The starting design is a 122-residue nanobody set against a mostly helical face of a gluconate 2-dehydrogenase subunit 3 family protein from Chloroflexota.

Target sequence: MNALLTDTQRVLLKQLLDHIIPKEGEMPAAGEIASSYVEGAAEMSSVTARVVLDMMVVADAMAGSCYGKPFSDIADSSKEPLLKIIQEQYPRMFGEFVTLAYNGYYTDESVVRLLGPDAGIPQPKGFLVASFNPAIVSNVRKLGQRYRATRGPD

Starting nanobody: QVQLVESGGGSVQAGGSLRLSCAASGSTFRRSIMGWYRQAPGKQRELVAAISPKGSTDYADFVKGRFTISRDNAKNTVYLQMNSLKPEDTAVYYCKALEFLPGVPGGFRDYWGQGTQVTVSS

Structure prediction before any mutation:
Amino acid sequence: MNALLTDTQRVLLKQLLDHIIPKEGEMPAAGEIASSYVEGAAEMSSVTARVVLDMMVVADAMAGSCYGKPFSDIADSSKEPLLKIIQEQYPRMFGEFVTLAYNGYYTDESVVRLLGPDAGIPQPKGFLVASFNPAIVSNVRKLGQRYRATRGPD
Amino acid sequence: QVQLVESGGGSVQAGGSLRLSCAASGSTFRRSIMGWYRQAPGKQRELVAAISPKGSTDYADFVKGRFTISRDNAKNTVYLQMNSLKPEDTAVYYCKALEFLPGVPGGFRDYWGQGTQVTVSS
């Protein structure tokens, strides 16, 4: 029952997710939407836990080294530039974290409802890693639609 | 082990320009984030601009497009072009290198230059 993350780490996780998939139009930012999925995935897999925890350690270490502050306390205008530097230096870890964010976001019922059955994947204004395959997000969306459809009659 | 030497400081009138240079010794320059920081009397040291090995930049809000950071990896040198200088820009300017430690997520080593004075008179 005691979780992998502290309350401070959950705040940091939500902030990281919000800058990976920011609010756009009616589509919410990912912090509130995907944070429970990401934490849950990390609790079920030591490999996933390492990705999430390392992302948090790197974000705070970079913020401390560049700004003398934890990531949560730096100016919002500096968060995306710092995440871009993290992406450049730790591309595999960053890419795995982005994949977790997208998996949690695009399987959430409220997000799937907003997209509708045939909507394309929106181009987020946040992060899209060079190694990220947009087809992964499309396949996850299609799985959610198929799951809903097959559960209906029976 | 890494040494950073700043140059290009001095006195100018408001509205003027200066170009700061920071030459780095050592082979790790190409893999370091390079930055310029400043410290005015009685104030804490603050980030002015940073540039990653691949050229991604971040600027403090007070820069407002007046300064440009750049790097020349062949010369192990980072530059700060400072235009439209204001008296509020008067400070000691420090070069910083942030060296990533391989195999240690979040592991860094900081190196600082000795600083160069910039004075902007009205």
């Amino acid at each position: 029952m005691n979780a992998l993350l502290t309350d401070t780490q959950r705040v940091l996780l939500k902030q990281l997710l919000d800058h990976i998939i920011p609010k756009e139009g009616e589509m919410p930012a990912a912090g509130e939407i995907a944070s429970s999925y990401v934490e849950g995935a990390a609790e079920m897999s030591s490999v996933t836990a390492r990705v999430v925890l390392d992302m948090m350690v790197v974000a705070d270490a970079m913020a401390g080294s560049c700004y003398g502050k934890p990531f949560s306390d730096i100016a919002d205008s500096s968060k995306e530039p710092l995440l871009k530097i993290i992406q450049e230096q730790y591309p595999r870890m960053f890419g795995e974290f982005v994949t977790l964010a997208y998996n949690g976001y695009y399987t959430d019922e409220s997000v799937v409802r907003l997209l509708g059955p045939d909507a394309g994947i929106p181009q987020p204004k946040g992060f899209l890693v060079a190694s990220f395959n947009p087809a992964i997000v499309s396949n996850v969306r299609k799985l959610g639609q198929r799951y809903r459809a097959t559960r209906g009659p029976d | 082990q890494v040494q950073l030497v700043e140059s290009g400081g001095g006195s100018v009138q408001a509205g003027g320009s200066l170009r700061l240079s920071c030459a780095a010794s050592g082979s790790t320059f190409r893999r370091s984030i390079m930055g310029w920081y400043r410290q005015a009397p009685g104030k804490q040291r603050e980030l002015v601009a940073a540039i990653s090995p691949k050229g991604s930049t971040d600027y403090a809000d007070f820069v407002k497009g007046r300064f440009t950071i750049s790097r020349d990896n062949a010369k192990n040198t980072v530059y700060l072009q400072m235009n439209s200088l204001k008296p509020e820009d008067t400070a000691v300017y420090y070069c910083k290198a942030l060296e990533f430690l391989p195999g240690v997520p979040g592991g860094f080593r900081d190196y600082w230059g000795q600083g160069t004075q910039v004075t902007v008179s009205s």

Every structure and binding effect here is computed rather than measured. Numbering runs sequentially along each chain, not by an antibody scheme.

In CDR2, S52 and S56 hydrogen-bond to target E88, while D58 bonds to target Y67 and S78. In CDR3, F100 rests against target Q89 and Y90, and F108 against target A61 and M62. The framework joins in, with Y37 bonding to the backbone of target C66, L47 lying on target Y67, and D61 bonding to target S77. Each mutant is made from the running best, initially this design.

Under I33→L, in CDR1, the predicted affinity moves upward. Isoleucine touches target M62 and I85, whereas leucine keeps only I85. Meanwhile, target S65 gains a hydrogen bond from binder K96 and contact with binder F108, and loses binder L98. The benefit may therefore come from how CDR3 settles. This mutant becomes the running best.

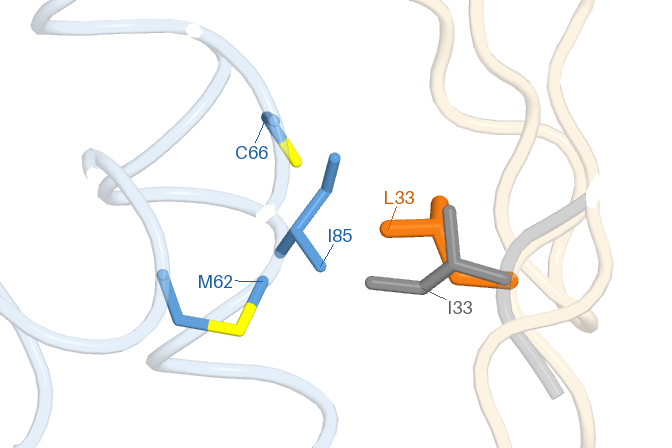
I33→L beside target M62, C66 and I85, with the old side chain gray, the new one orange and target residues blue. Here and below, any dashes link polar atoms that lie close in one sampled model; a bond that most other predictions lack is treated as absent in the text.

P53→T, in CDR2, likely leaves complex formation about unchanged. Proline and threonine both merely graze target Q89, so there seems little to gain or lose. P53 stays.

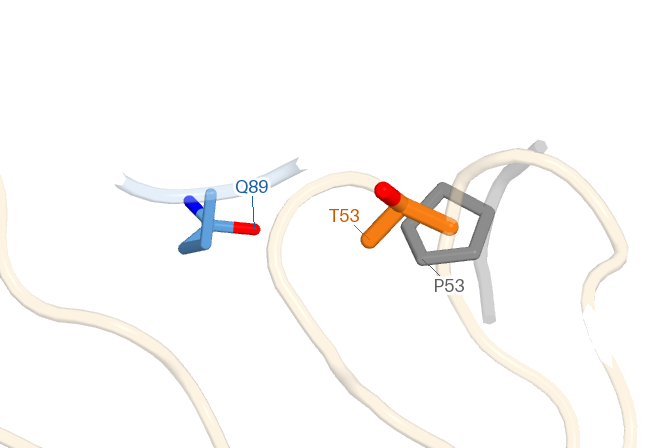
P53→T beside target Q89.

The F108→L mutant's predicted affinity sinks far below that of the running best. The phenylalanine lies against target A61 and S65, and with leucine the nanobody cannot be placed reliably. A broad, flat ring probably covers this stretch of helix in a way a smaller, branched side chain cannot.

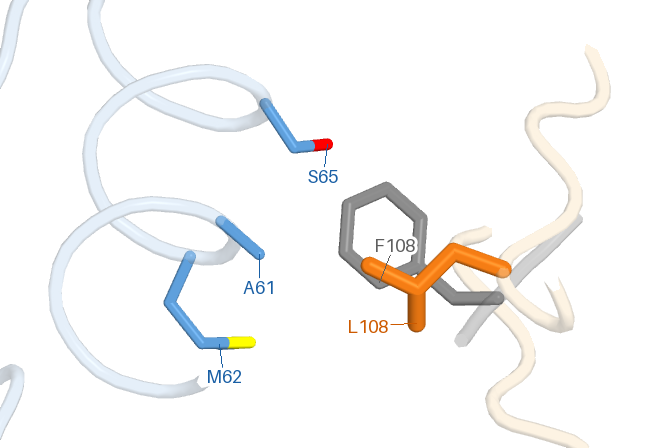
F108→L, laid onto the earlier design's pose, with target A61, M62 and S65.

If S56→Q is made, the nanobody is expected to bind about equally well. The serine's hydrogen bond to target E88 gives way to glancing contact with target K84, I85 and E88. However, the backbone of binder K54 now bonds to that glutamate, which may compensate. S56 stays.

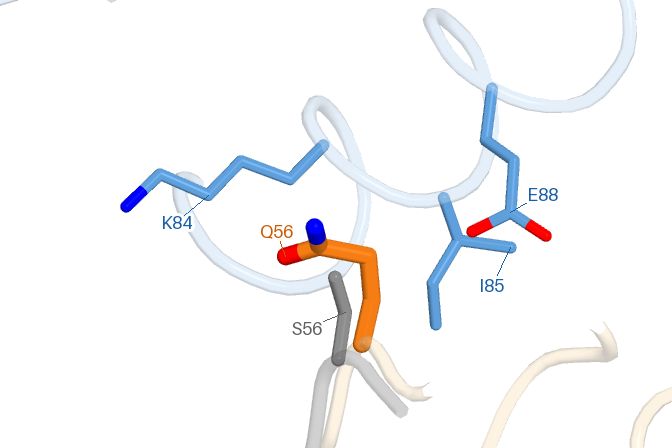
S56→Q beside target K84, I85 and E88.

Modelled binding by the F100→L mutant trails that of the running best. Phenylalanine at this stage spans target M62, Q89 and Y90, while leucine reaches only Q89. New contacts from binder P53 and L98 do not appear to make up for the lost reach, and F100 is retained.

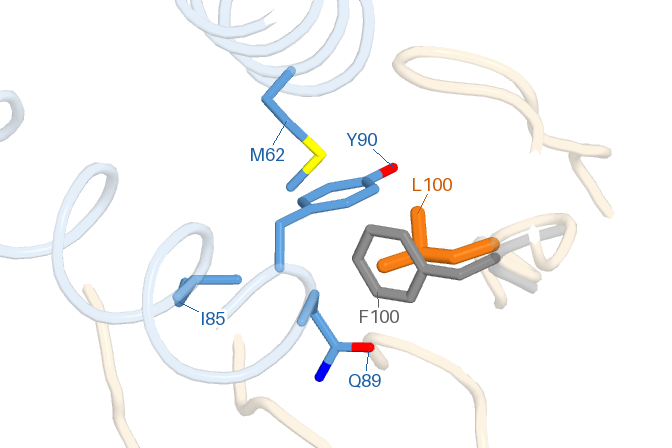
F100→L among target M62, I85, Q89 and Y90.

Next to the running best, the CDR3 mutant P105→L + G106→Y is predicted to bind better. Before, P105 touches target D54 and the G106 backbone bonds to target Y90. After, L105 has no steady partner, but Y106 hydrogen-bonds to target D54 and lies against target D54, V58, Y90 and M93. Tyrosine suits such a patch, offering a ring for the nonpolar residues and a hydroxyl for the acid. Because the mutations arrive together, neither can take the credit alone. Both are carried forward.

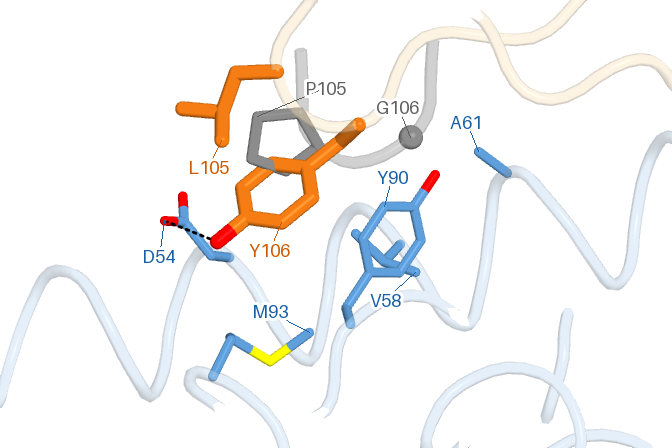
P105→L + G106→Y with target D54, V58, A61, Y90 and M93.

Under L33→I, which restores the original residue, the computed affinity moves sharply downward. Either isomer touches target I85, so the local contact does not explain the drop. Farther off, binder Y37 loses its packing against target C66, and binder Y106 loses target M93. Isoleucine branches closer to the backbone and perhaps shifts how the nanobody sits. L33 stays.

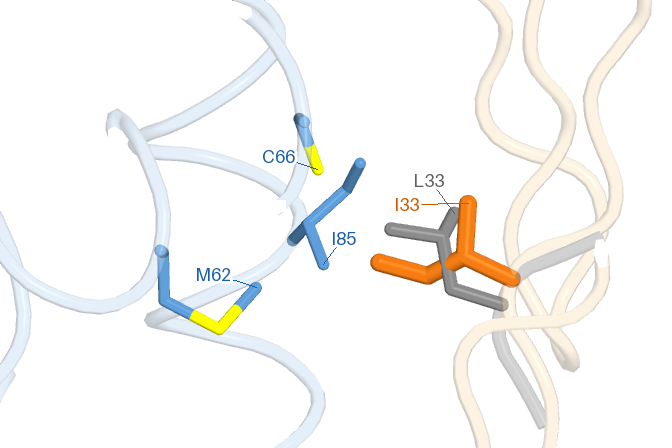
L33→I beside target M62, C66 and I85.

S56→Q, now made in the design carrying L105 and Y106, likely leaves complex formation much as it is. Glutamine trades the bond to target E88 for contact with target K84, and the binder's K54 backbone again picks up the glutamate. The exchange looks even and is not kept.

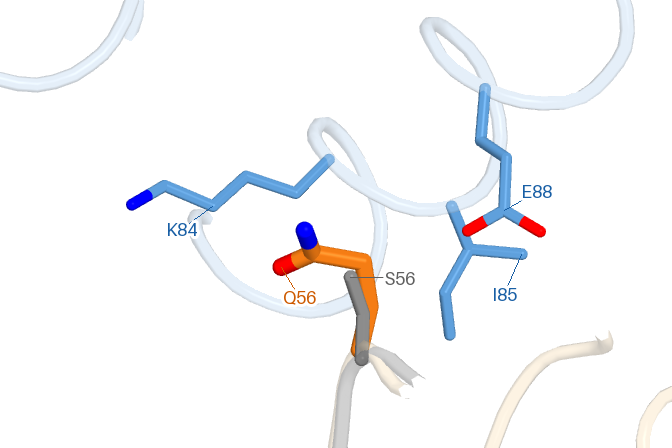
S56→Q with target K84, I85 and E88.

The F108→Y mutant's predicted affinity falls below that of the running best. Tyrosine keeps target A61 and S65 and adds a hydrogen bond to the A61 backbone, but it loses target M62. The new bond may not repay the lost nonpolar contact and the cost of taking a hydroxyl out of water. F108 remains.

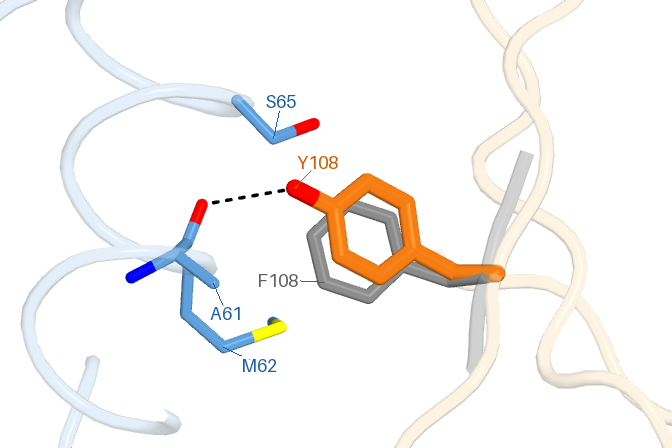
F108→Y beside target A61, M62 and S65.

If S52→N is made, the nanobody is expected to bind far worse. Asparagine still bonds to target E88 but gives up the serine's contact with target I85. The bonds from binder S56 to target E88 and from binder D61 to target S77 also vanish. This suggests a tight spot, where a larger side chain dislodges other parts of the interface.

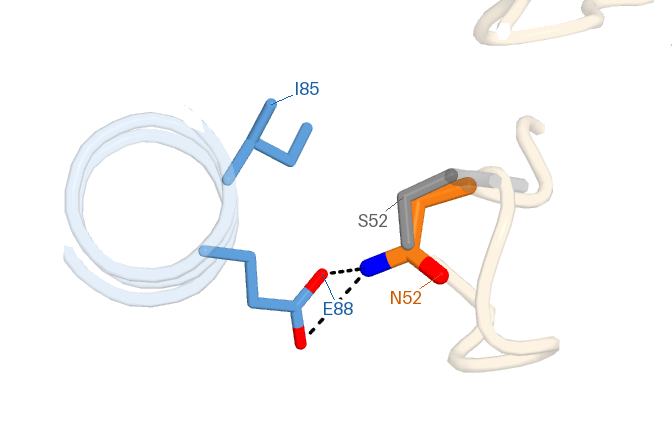
S52→N beside target I85 and E88.

Predicted binding by the F100→Q mutant lags far behind that of the running best. Phenylalanine bridges target M62 and Q89, whereas the mutant yields no trustworthy arrangement from which to read contacts. A flexible, polar amide is presumably a poor substitute for a ring against methionine.

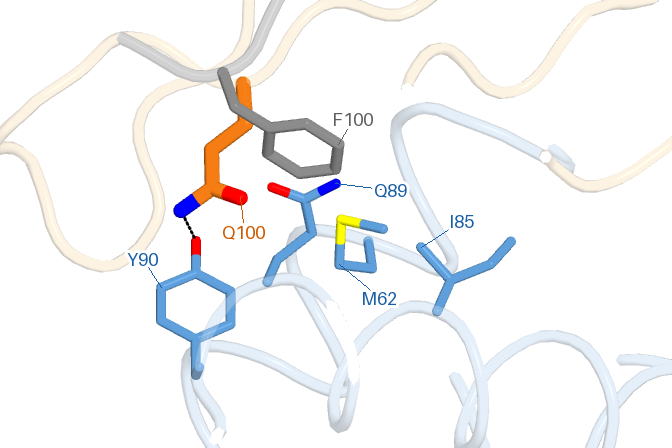
F100→Q with target M62, I85, Q89 and Y90.

Next to the running best, the D58→S mutant is modelled to bind about equally well. Serine keeps the hydrogen bond to target Y67 but drops the aspartate's bond to target S78 and its packing against target S78 and P81. Those contacts, and the negative charge, apparently bring little net benefit. The mutation is not adopted.

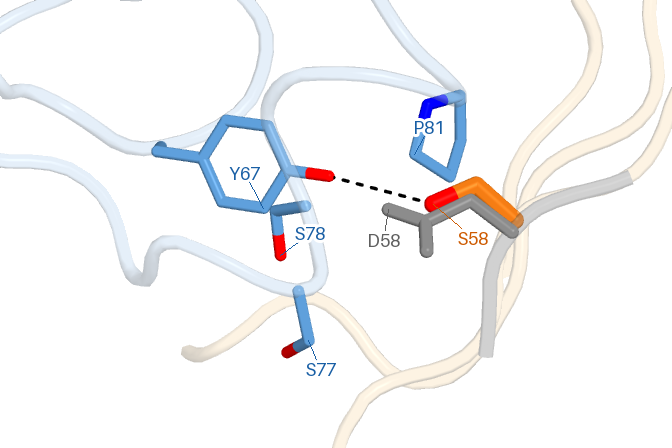
D58→S beside target Y67, S77, S78 and P81.

Under F100→L, this time alongside L105 and Y106, the predicted affinity moves steeply downward. Leucine again holds target Q89 and loses target M62. Binder L105 gains target D54 and V58, but binder Y106 leaves target Y90, and binder K96 loses a bond to target S65. The ring at position 100 may help organize the loop as well as touch the target.

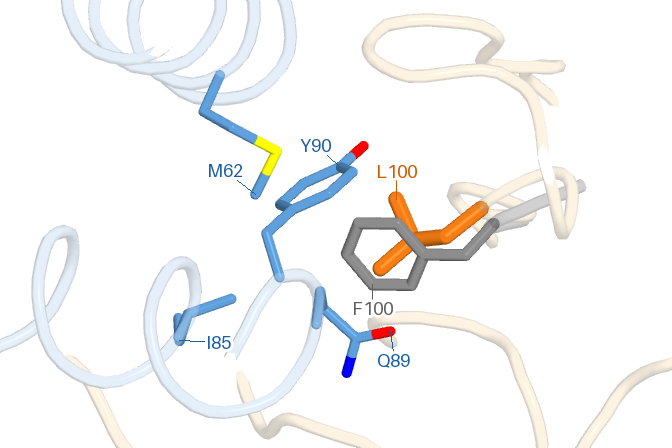
F100→L with target M62, I85, Q89 and Y90.

G107→L, in CDR3, is predicted to disfavor complex formation. Glycine only brushes target Y90, and leucine finds no lasting contact. Next door, binder Y106 shifts from target Y90 and M93 toward target V57, and binder K96 loses a bond to target S65. Glycine probably permits a loop shape that leucine disturbs, and it is retained.

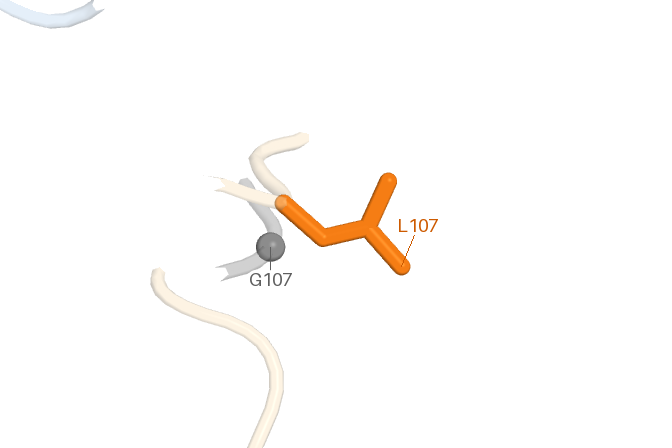
G107→L, with no target residue near enough to be drawn.

The F100→G + G107→L mutant's computed affinity sinks far below that of the running best. The ring that meets target M62 and Q89 is gone, and the complex cannot be modelled with confidence. G107→L is unfavorable alone, and removing the ring plausibly adds to the damage.

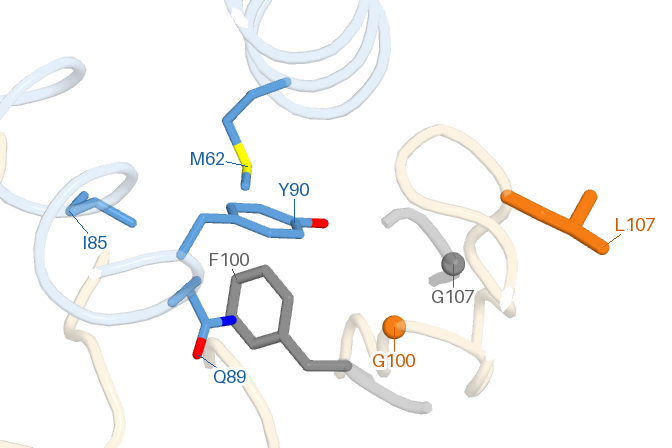
F100→G + G107→L with target M62, I85, Q89 and Y90.

If D58→L is made, the nanobody is expected to bind better. The hydrogen bonds to target Y67 and S78 disappear, and leucine nestles against target P81, L82 and I85. Elsewhere, binder L98 gains target M62, while binder L33 loses target I85. Leucine seems to cover a nonpolar patch that aspartate and serine leave largely unused. This mutant becomes the running best.

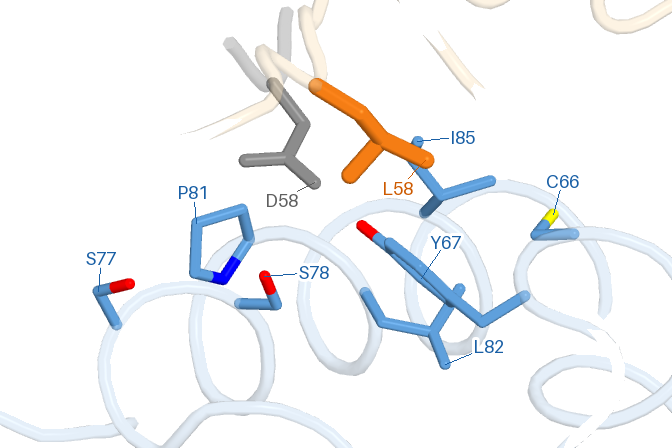
D58→L among target C66, Y67, S77, S78, P81, L82 and I85.

Modelled binding by the L58→Y mutant trails that of the running best by a wide margin. Tyrosine touches target Y67, S78 and P81 and bonds to S78, but it abandons target L82 and I85. Binder S52 also loses target I85, although binder L33 regains it. The ring may be too bulky to sit where leucine does, and L58 stays.

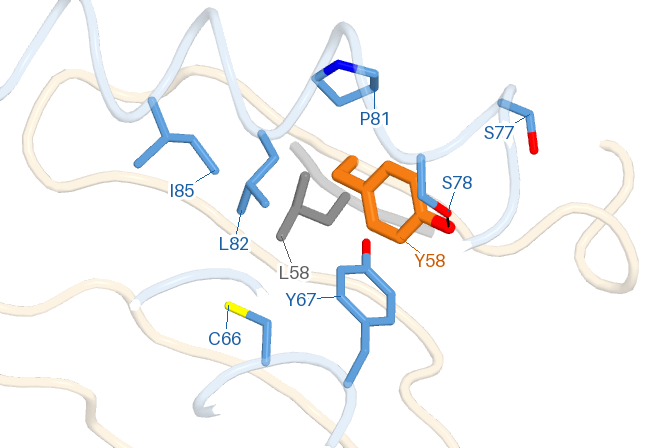
L58→Y among target C66, Y67, S77, S78, P81, L82 and I85.

The best design overall carries I33→L + D58→L + P105→L + G106→Y. Its interface is modelled with confidence, and it is predicted to bind far better than the start.

Final sequence: QVQLVESGGGSVQAGGSLRLSCAASGSTFRRSLMGWYRQAPGKQRELVAAISPKGSTLYADFVKGRFTISRDNAKNTVYLQMNSLKPEDTAVYYCKALEFLPGVLYGFRDYWGQGTQVTVSS

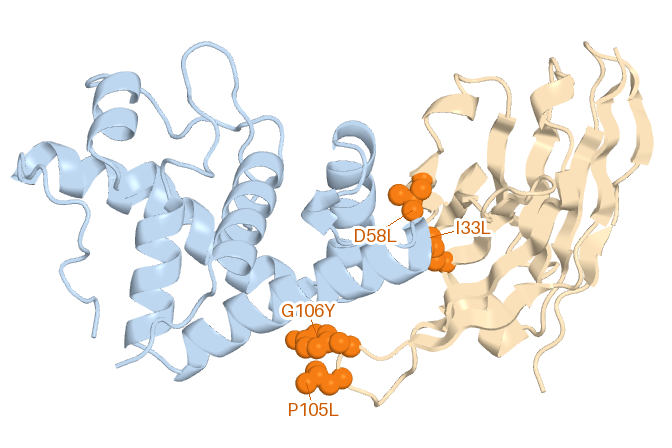
The final complex, with the target pale blue, the binder pale orange and side chains that differ from the start as orange spheres.

Against this target, the predictions favor aromatic rings in CDR3: F100 across target M62 and Q89, and F108 over target A61, M62 and S65. They also favor Y106, tested only together with L105, at the patch formed by target D54, V58, Y90 and M93, with glycine kept at binder position 107. In CDR2 they favor a small serine at 52, bonding to target E88, and leucine at 58, against target P81, L82 and I85. Leucine is preferred to isoleucine at binder position 33, apparently for indirect reasons, while positions 53 and 56 tolerate the replacements tried.

The predictions argue against removing the ring at binder position 100 or 108, adding a hydroxyl at 108, enlarging 52 or 107, and placing tyrosine at 58. Across these mutants, well-fitted nonpolar contact appears to count for more than an added hydrogen bond.